# A Helical Minibinder at the Surface of a YdhG-like Protein

The target was a YdhG-like domain-containing protein from Bacillota, and the binder an 81-residue minibinder.

Target sequence: MTTNATNVRVDLFMSKAKKWKEEYELLRQIVLECGLAEEFKWMHPCYTRGEANVVLIHGFKDYCALLFHKGALLKDPQGILVQQTENVQAARQLRFTSARQIGEMRDVVKAYVLEAVRNEESGLKVELKETEAFPMPEELEARFAENPDFKTAFEALTPGRRRAYLLHFSQPKQAKTRVARIEKWMQPILEGKGLND

Starting design: EDRRERREELREELEEIRAELEELRKKIEKLYRKFRELLASGKLSEEEKEAMMVELFEYYYRYDEKLREYRRVMEEYRRFQ

The predicted pose of the binder on its target:
């Protein structure tokens, strides 16, 4: 374990804590023992290796959490990681309801944190679904079936351009309007152009 | 020369990263405004509040990762100045 200085903003955060104070302090101790640097980001204690953000401490109404930004990469041999919703693709949480629970799970928590550090040092990335931004409209799928060249051209766009078109096509509440937008932009897509080209 | 070509590649990469950062910033702003509006309405369950907060954290993380990438590429680009 490397020695890392504590962060004064985190000290202040801990001093103001009413709920979860003991839990925060114990999680802080455990994470610092894993050789992570302590920072204060997004109004919460954040822990980094090099420049990479690894874990964050956060309290909710009914539990205190250690949030792993790339938690989806963790093997989770104990089966204890929580995904908040299906829309949270990368982040996973260890959840606790008492300092006693954290203390009993100390070695498990350290193992998970150390795995997260190794994943960052190895340069591992979470593969994110393109549809997280916007689902594929059924009207667009119908047009892909009718015109395979259009589908090929759409798939050849950069991810950013694809997302922009998906947003634009999926925004209208009425199918007729979605169809009209898709028809308008079919030729520019065939030419490899983005929405704002 | 090869140096000129590399500089142009880095410039294009920086433009792409800036565009991605702007998209992430807009998404964060939209999610944050929606969260604030729904909080003010009093209609969010605790589970819904937590879900929106964690989703925001994931976007904050993505923005920070992309910003670090921008700085690395900018540092390399400046060596060709």
């Amino acid at each position: 374990m490397t020695t890392n200085a504590t962060n004064v903003r985190v000290d202040l955060f801990m001093s103001k804590a009413k709920k979860w104070k003991e839990e925060y302090e114990l999680l802080r101790q455990i994470v610092l023992e894993c050789g992570l640097a302590e920072e204060f980001k997004w109004m919460h204690p954040c822990y980094t290796r090099g420049e990479a953000n690894v874990v964050l401490i956060h309290g909710f109404k009914d539990y205190c959490a250690l949030l792993f930004h790339k938690g989806a990469l963790l093997k989770d041999p104990q089966g204890i990681l929580v995904q908040q919703t299906e829309n949270v693709q990368a982040a996973r949480q260890l959840r606790f309801t008492s300092a006693r629970q954290i203390g009993e799970m100390r070695d498990v928590v350290k193992a998970y944190v150390l795995e997260a550090v190794r994943n960052e040092e190895s340069g591992l990335k979470v593969e994110l679904k393109e549809t997280e931004a916007f689902p594929m409209p059924e009207e667009l799928e119908a047009r892909f079936a009718e015109n395979p060249d259009f589908k090929t051209a759409f798939e050849a766009l950069t991810p950013g351009r694809r997302r922009a078109y998906l947003l634009h096509f999926s925004q209208p509440k009425q199918a007729k309007t979605r169809v009209a937008r898709i028809e308008k932009w079919m030729q520019p897509i065939l030419e490899g152009k983005g929405l704002n080209d | 020369e090869d140096r000129r070509e590399r500089r142009e590649e880095l410039r294009e990469e920086l433009e792409e990263i800036r565009a991605e950062l702007e998209e992430l910033r807009k998404k964060i702003e939209k999610l944050y405004r929606k969260f604030r509006e729904l909080l003010a309405s009093g209609k969010l369950s605790e589970e819904e509040k937590e879900a929106m907060m964690v989703e925001l954290f994931e976007y904050y993380y993505r923005y920070d990762e992309k910003l670090r990438e921008y700085r690395r590429v900018m540092e390399e680009y400046r060596r060709f100045q």

The binder's second helix supplied most of the interface. Its Val54 lay against target Phe60, Gln84 and Val88, its Phe57 and Tyr60 against target Trp42, and its Tyr61 against target Asn53, His69 and Lys70. Binder Glu58 hydrogen-bonded to the backbone of target residues 89–91, while Glu23, on the first helix, paired with target Arg163.

All structures and binding effects described here were computed and, however plausible, remain unmeasured predictions. Each round was compared with the reference, the best design up to that point.

## Glu46→Arg

Swapping Glu46→Arg on the second helix left predicted affinity about the same. Both side chains rested against target Lys61. Arginine added a salt bridge to target Asp62 but brought like charge near the lysine, effects that may have cancelled. Glu46 stayed.

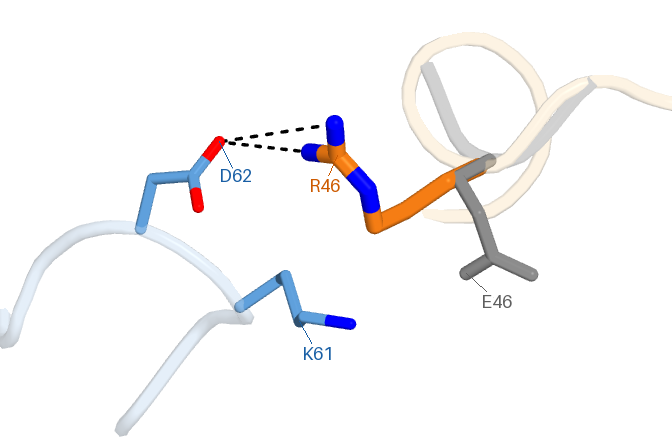
Glu46→Arg beside target Lys61 and Asp62, with the old side chain gray, the new one orange and target residues blue. Each close-up shows one of several predicted models, with close polar atoms joined by dashes; a bond that most other predictions lack is treated as absent in the text.

## Glu50→Phe

Glu50→Phe was predicted to impair binding and was dropped. The glutamate had touched target Phe60 and hydrogen-bonded to target Tyr63. In a different pose, phenylalanine lay among target Trp42, Leu56, His58, Phe60 and Leu67. This greasy patch suits a ring, but reaching it apparently did not repay the rearrangement.

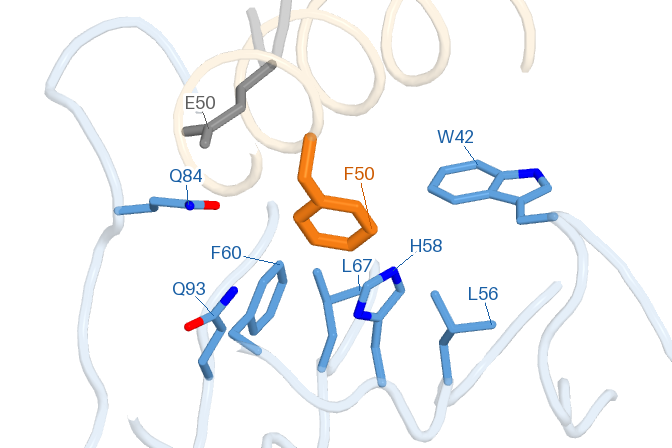
Glu50→Phe with target Trp42, Leu56, His58, Phe60 and Leu67.

## Ala51→Gly

With Ala51→Gly, the modelled interaction got stronger, and this design became the reference. Both residues only grazed target Gln84 and Thr85, but the pose shifted. Binder Glu50 left target Tyr63 and hydrogen-bonded to the backbone of target Lys61, while binder Glu55 gained a hydrogen bond to target Thr85. Removing the methyl group may have let the helix settle more favorably.

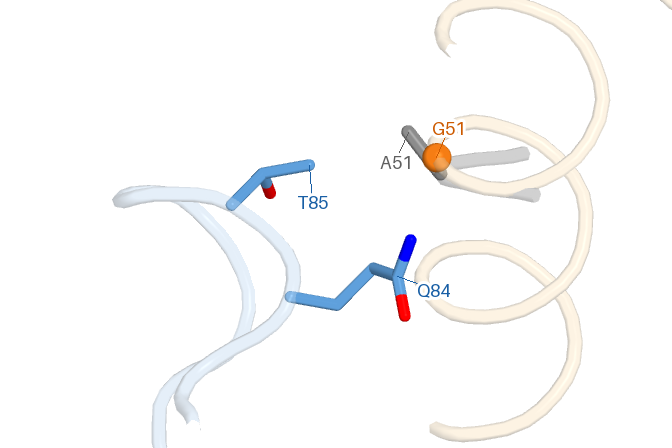
Ala51→Gly next to target Gln84 and Thr85.

## Val54→Thr

Predicted affinity was lower after Val54→Thr. Threonine still met target Gln84 and Val88, even hydrogen-bonding to the glutamine, but lost valine's contact with target Phe60. Since the two side chains are similar in shape, the site probably preferred a methyl group to a hydroxyl. Val54 was retained.

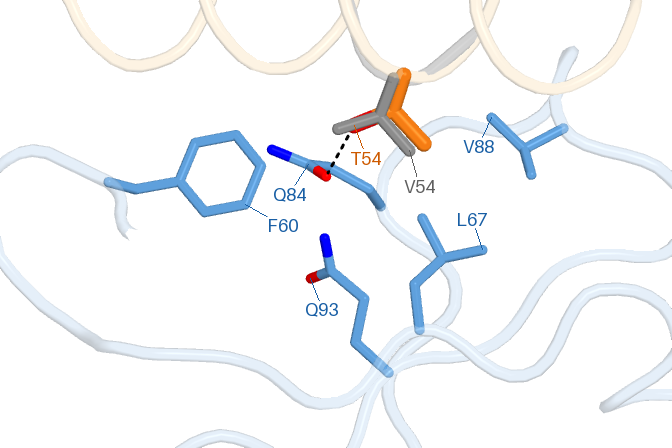
Val54→Thr among target Phe60, Gln84 and Val88.

## Glu58→Gln + Tyr60→Lys

The pair Glu58→Gln + Tyr60→Lys performed much like the reference in silico and was not adopted. Glutamine replaced the hydrogen bonds to the backbone of target residues 89–91 with bonds to that of Asn87 and Gln89. Lysine only brushed target Trp42, where tyrosine had packed. Neither swap's separate effect could be determined.

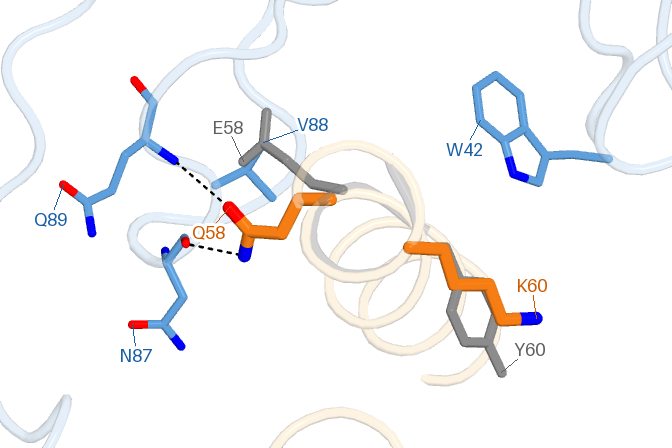
Glu58→Gln + Tyr60→Lys with target Trp42, Asn87, Val88 and Gln89.

## Asp64→Ser

Asp64→Ser made no appreciable difference to predicted binding. Aspartate had leaned on target Trp42 and hydrogen-bonded to target Asn53, whereas the shorter serine scarcely reached either. Those contacts seemed dispensable, though the reference kept Asp64.

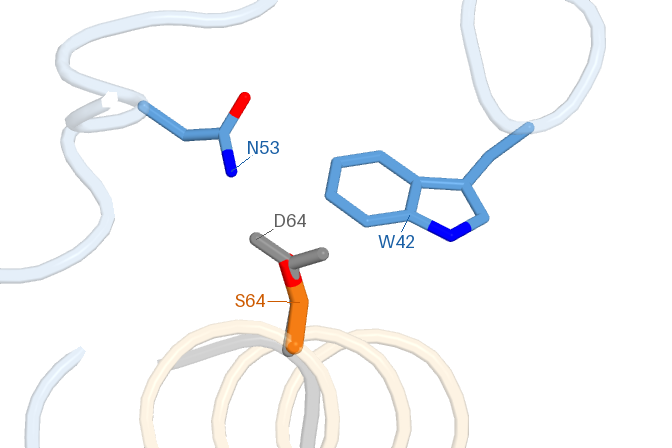
Asp64→Ser near target Trp42 and Asn53.

## Tyr61→Arg

The Tyr61→Arg design underperformed in silico and was set aside. Tyrosine had fitted against target Asn53, His69 and Lys70. Arginine kept only the His69 packing and placed its positive charge near Lys70, so poorer fit and repulsion may both have contributed.

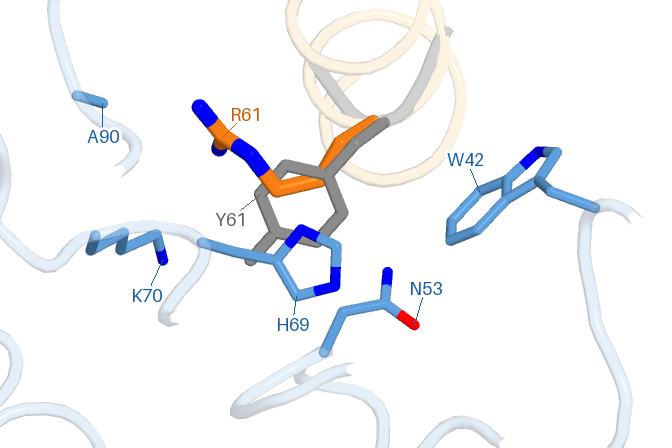
Tyr61→Arg facing target Asn53, His69 and Lys70.

## Arg68→Met

After Arg68→Met, the modelled interaction was essentially unchanged. Methionine gave up arginine's packing and backbone hydrogen bond with target Glu51, but also removed a positive charge near target Lys41. The loss and the relief may have balanced, and Arg68 remained.

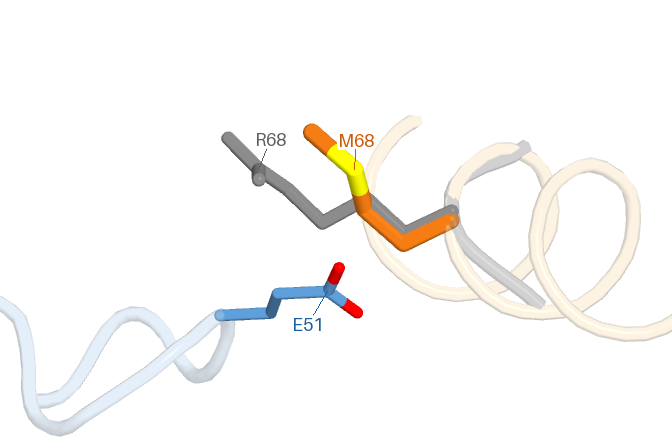
Arg68→Met beside target Glu51.

## Glu50→Met + Glu55→Gly

Predicted affinity was far lower with Glu50→Met + Glu55→Gly, and both swaps were discarded. Glu50 had hydrogen-bonded to the backbone of target Lys61, and Glu55 to target Thr85 and Asn87. The variant could not be placed reliably on the target. Losing both polar anchors, or adding a flexible glycine to the helix, might explain the result.

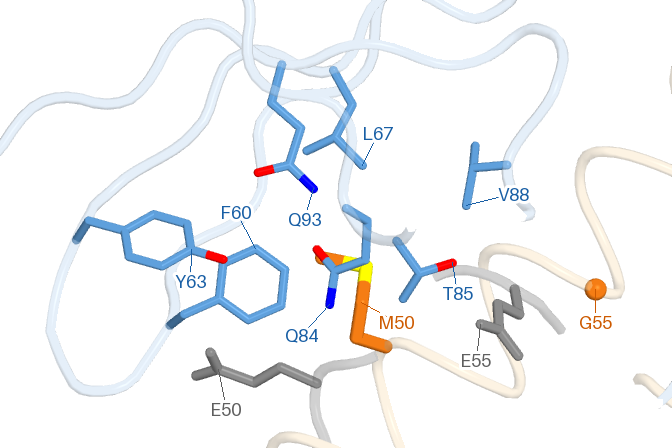
Glu50→Met + Glu55→Gly with target Phe60, Tyr63, Gln84 and Thr85.

## Phe57→Ala

Phe57→Ala was predicted to impair binding severely and was rejected. The large effect was hard to anticipate, since in the reference the ring only skimmed target Trp42. Alanine made no lasting contact, the pose shifted, and binder Glu50, Val54 and Glu55 each lost an interaction. Bulk here may have helped seat the whole helix.

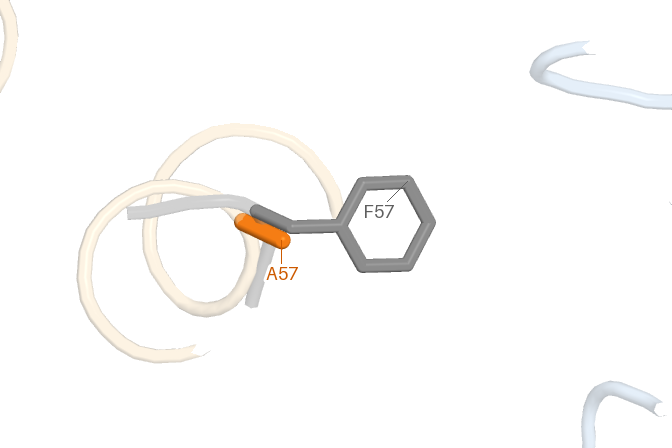
Phe57→Ala, with no target residue near enough to be drawn.

## Glu65→Arg

The modelled interaction became much weaker with Glu65→Arg, so the glutamate was kept. It had paired with target Lys70 while lying close to target Glu120. Arginine reversed this arrangement, pairing with Glu120 and bringing like charge to Lys70. The lysine may have been the more influential neighbor, although this exchange does not readily explain so large a loss.

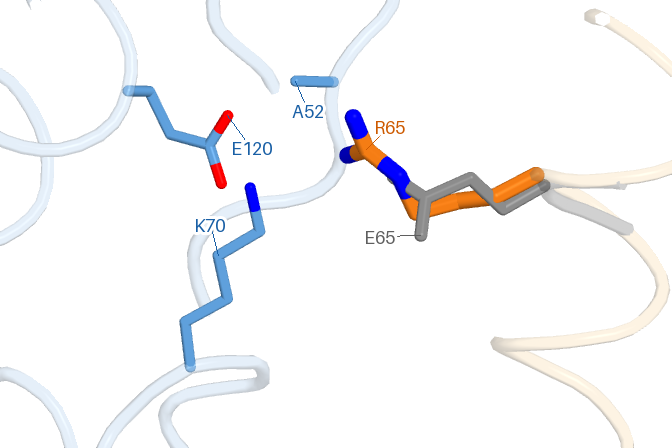
Glu65→Arg with target Ala52, Lys70 and Glu120.

## Glu55→Lys + Tyr60→Val

Together, Glu55→Lys + Tyr60→Val underperformed badly in silico and were not carried forward. The binder took another pose, in which valine touched target Asn53 and His69 as well as Trp42. Lysine found no stable partner, forfeiting the hydrogen bonds to target Thr85 and Asn87. That loss was a plausible cause, but the valine could also have contributed.

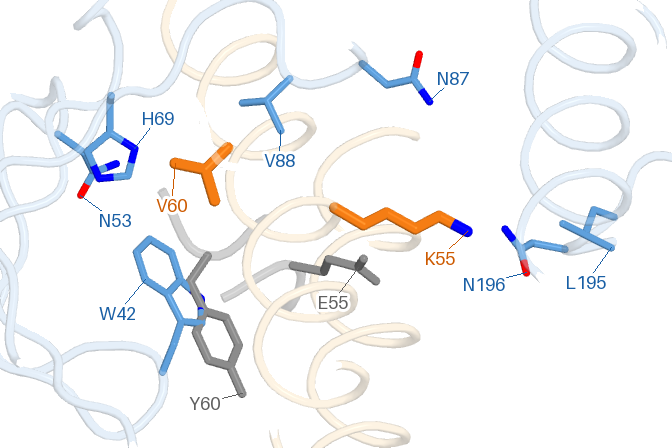
Glu55→Lys + Tyr60→Val with target Trp42, Asn53, His69 and Asn87.

## Glu55→Asn + Phe57→Leu

Glu55→Asn + Phe57→Leu gave a much lower predicted affinity, leaving the reference in place. In a shifted pose, leucine nestled against target Trp42, Leu56 and Leu67, more fully engaged than the phenylalanine had been. Asparagine, shorter than glutamate and uncharged, no longer held target Thr85 and Asn87, which may have outweighed the new packing.

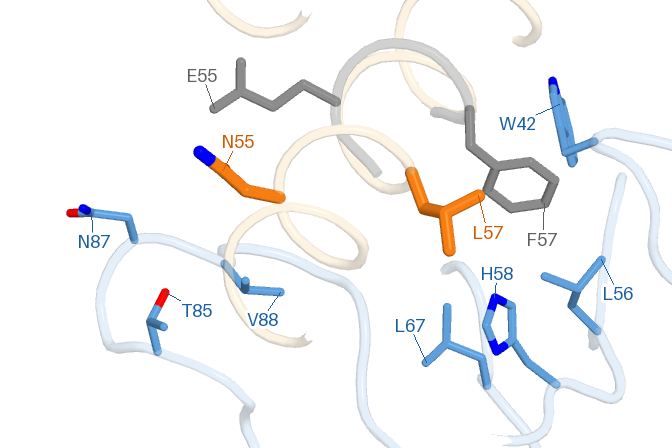
Glu55→Asn + Phe57→Leu with target Trp42, Leu56, Leu67, Thr85 and Asn87.

## Phe57→Leu + Tyr61→His

Phe57→Leu + Tyr61→His was predicted to improve binding, and this design became the reference. Leucine again met target Trp42, Leu56 and Leu67, this time with binder Glu55 intact. Histidine gave up tyrosine's packing on target Lys70 but stayed against Asn53 and His69, adding a hydrogen bond to Asn53. Binder Glu12 also gained a salt bridge to target Arg161. Neither swap was tested alone, so the credit belonged to the pair.

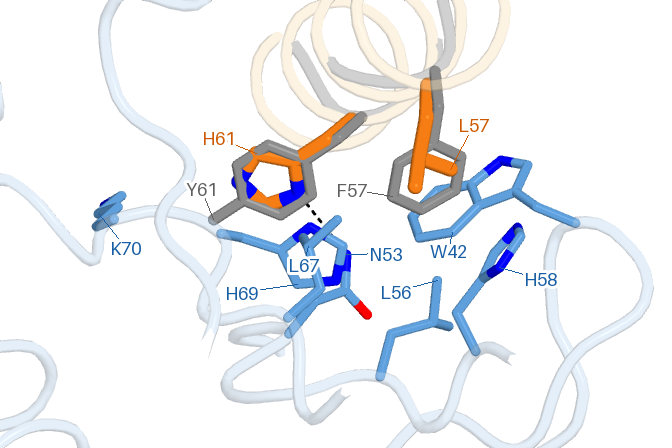
Phe57→Leu + Tyr61→His among target Trp42, Asn53, Leu56, Leu67 and His69.

## Glu23→Tyr

On the first helix, Glu23→Tyr left the modelled interaction about as strong as before. Glutamate had paired with target Arg163 and touched target Phe134, but lay near the like-charged target Glu130. Tyrosine hydrogen-bonded to Glu130 and rested on Arg163, apparently an even trade. Glu23 stayed.

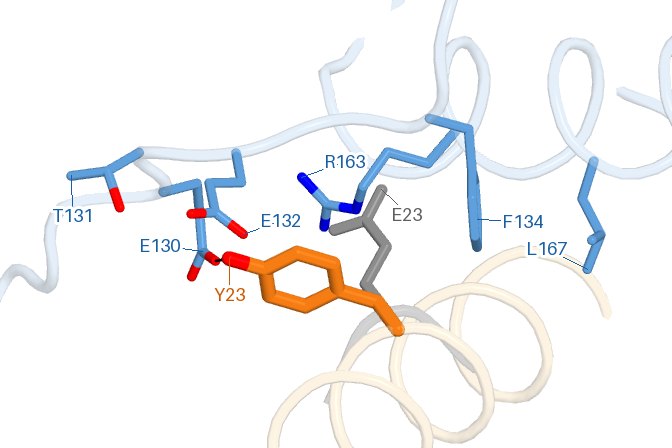
Glu23→Tyr near target Glu130, Phe134 and Arg163.

## Glu16→Asp

Predicted affinity hardly moved with Glu16→Asp, which was not kept. The shorter side chain lost contact with target Gly160, and the salt bridge between binder Glu12 and target Arg161 also disappeared. Neither interaction seemed to contribute much.

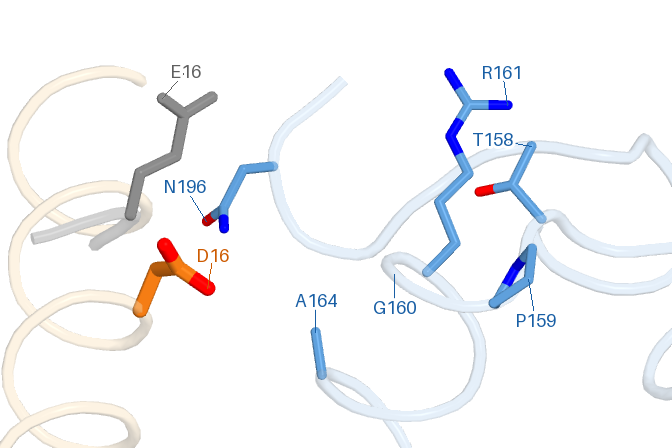
Glu16→Asp beside target Gly160 and Arg161.

## Glu16→Asp + Ala19→Val

Glu16→Asp + Ala19→Val matched the reference in silico without replacing it. Aspartate only brushed target Gly160 and Arg163. Valine, despite its added bulk, remained at the fringe of target Leu167, as alanine had, so it probably buried little extra surface.

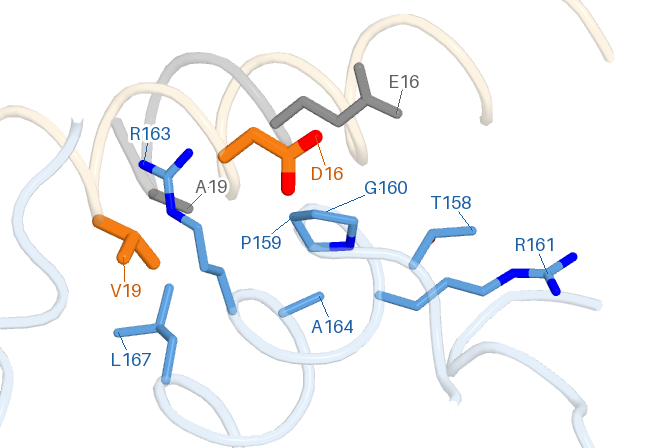
Glu16→Asp + Ala19→Val with target Gly160, Arg163 and Leu167.

## Glu15→Tyr

Glu15→Tyr had little effect on predicted binding and was not adopted. Glutamate had made only glancing contacts, whereas tyrosine lay against target Gly160, Arg161, Ala164 and Asn196 and hydrogen-bonded to Asn196 and Asp197. The contacts did not explain why this richer fit brought no gain.

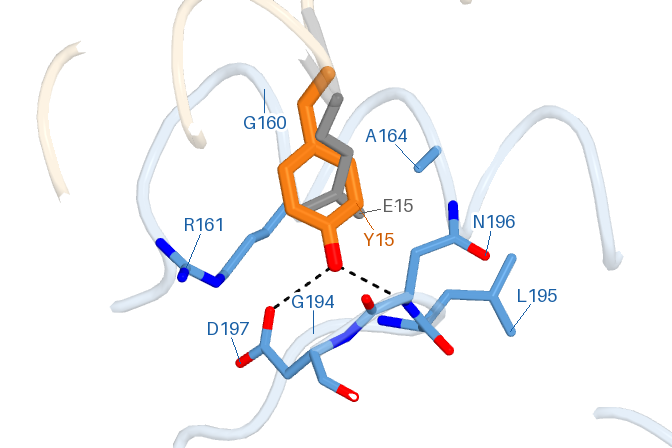
Glu15→Tyr among target Gly160, Arg161, Ala164, Asn196 and Asp197.

## The resulting design

The best design overall carried Ala51→Gly + Phe57→Leu + Tyr61→His. Its predicted affinity was far higher than that of the starting design, and its interface was modelled with confidence.

Final design: EDRRERREELREELEEIRAELEELRKKIEKLYRKFRELLASGKLSEEEKEGMMVELLEYYHRYDEKLREYRRVMEEYRRFQ

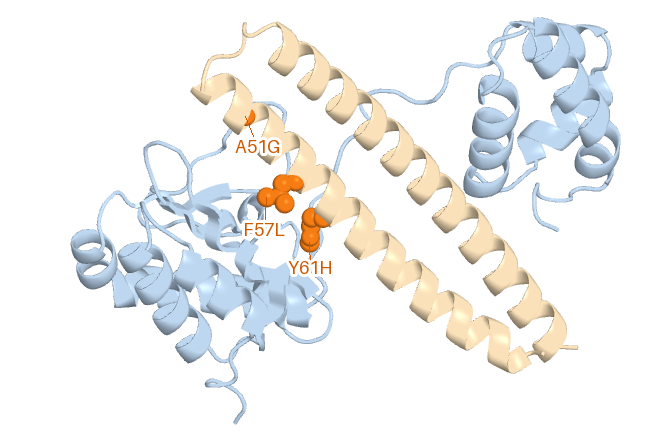
The whole final complex, with the target pale blue, the binder pale orange and the side chains changed from the start shown as orange spheres.

## What the target wants from a binder

The predictions favored a second helix with nonpolar side chains at its center: valine at binder position 54 against target Phe60 and Val88, and leucine at 57 against target Trp42, Leu56 and Leu67. The leucine was favored in combination with histidine at 61, a neutral ring able to hydrogen-bond to target Asn53. Glycine was preferred to alanine at binder position 51.

Around this center, the predictions favored binder glutamates at 50, for the backbone of target Lys61, at 55, for target Thr85 and Asn87, and at 65, for target Lys70. Every design that replaced Glu55 fared far worse in silico, although each also carried another swap.

They argued against phenylalanine at binder position 50, threonine at 54, alanine at 57, and arginine at 61 or 65, near target Lys70. Binder positions 46, 58, 60, 64 and 68 each tolerated a swap, as did the first-helix positions tested, where additional contacts brought no predicted benefit.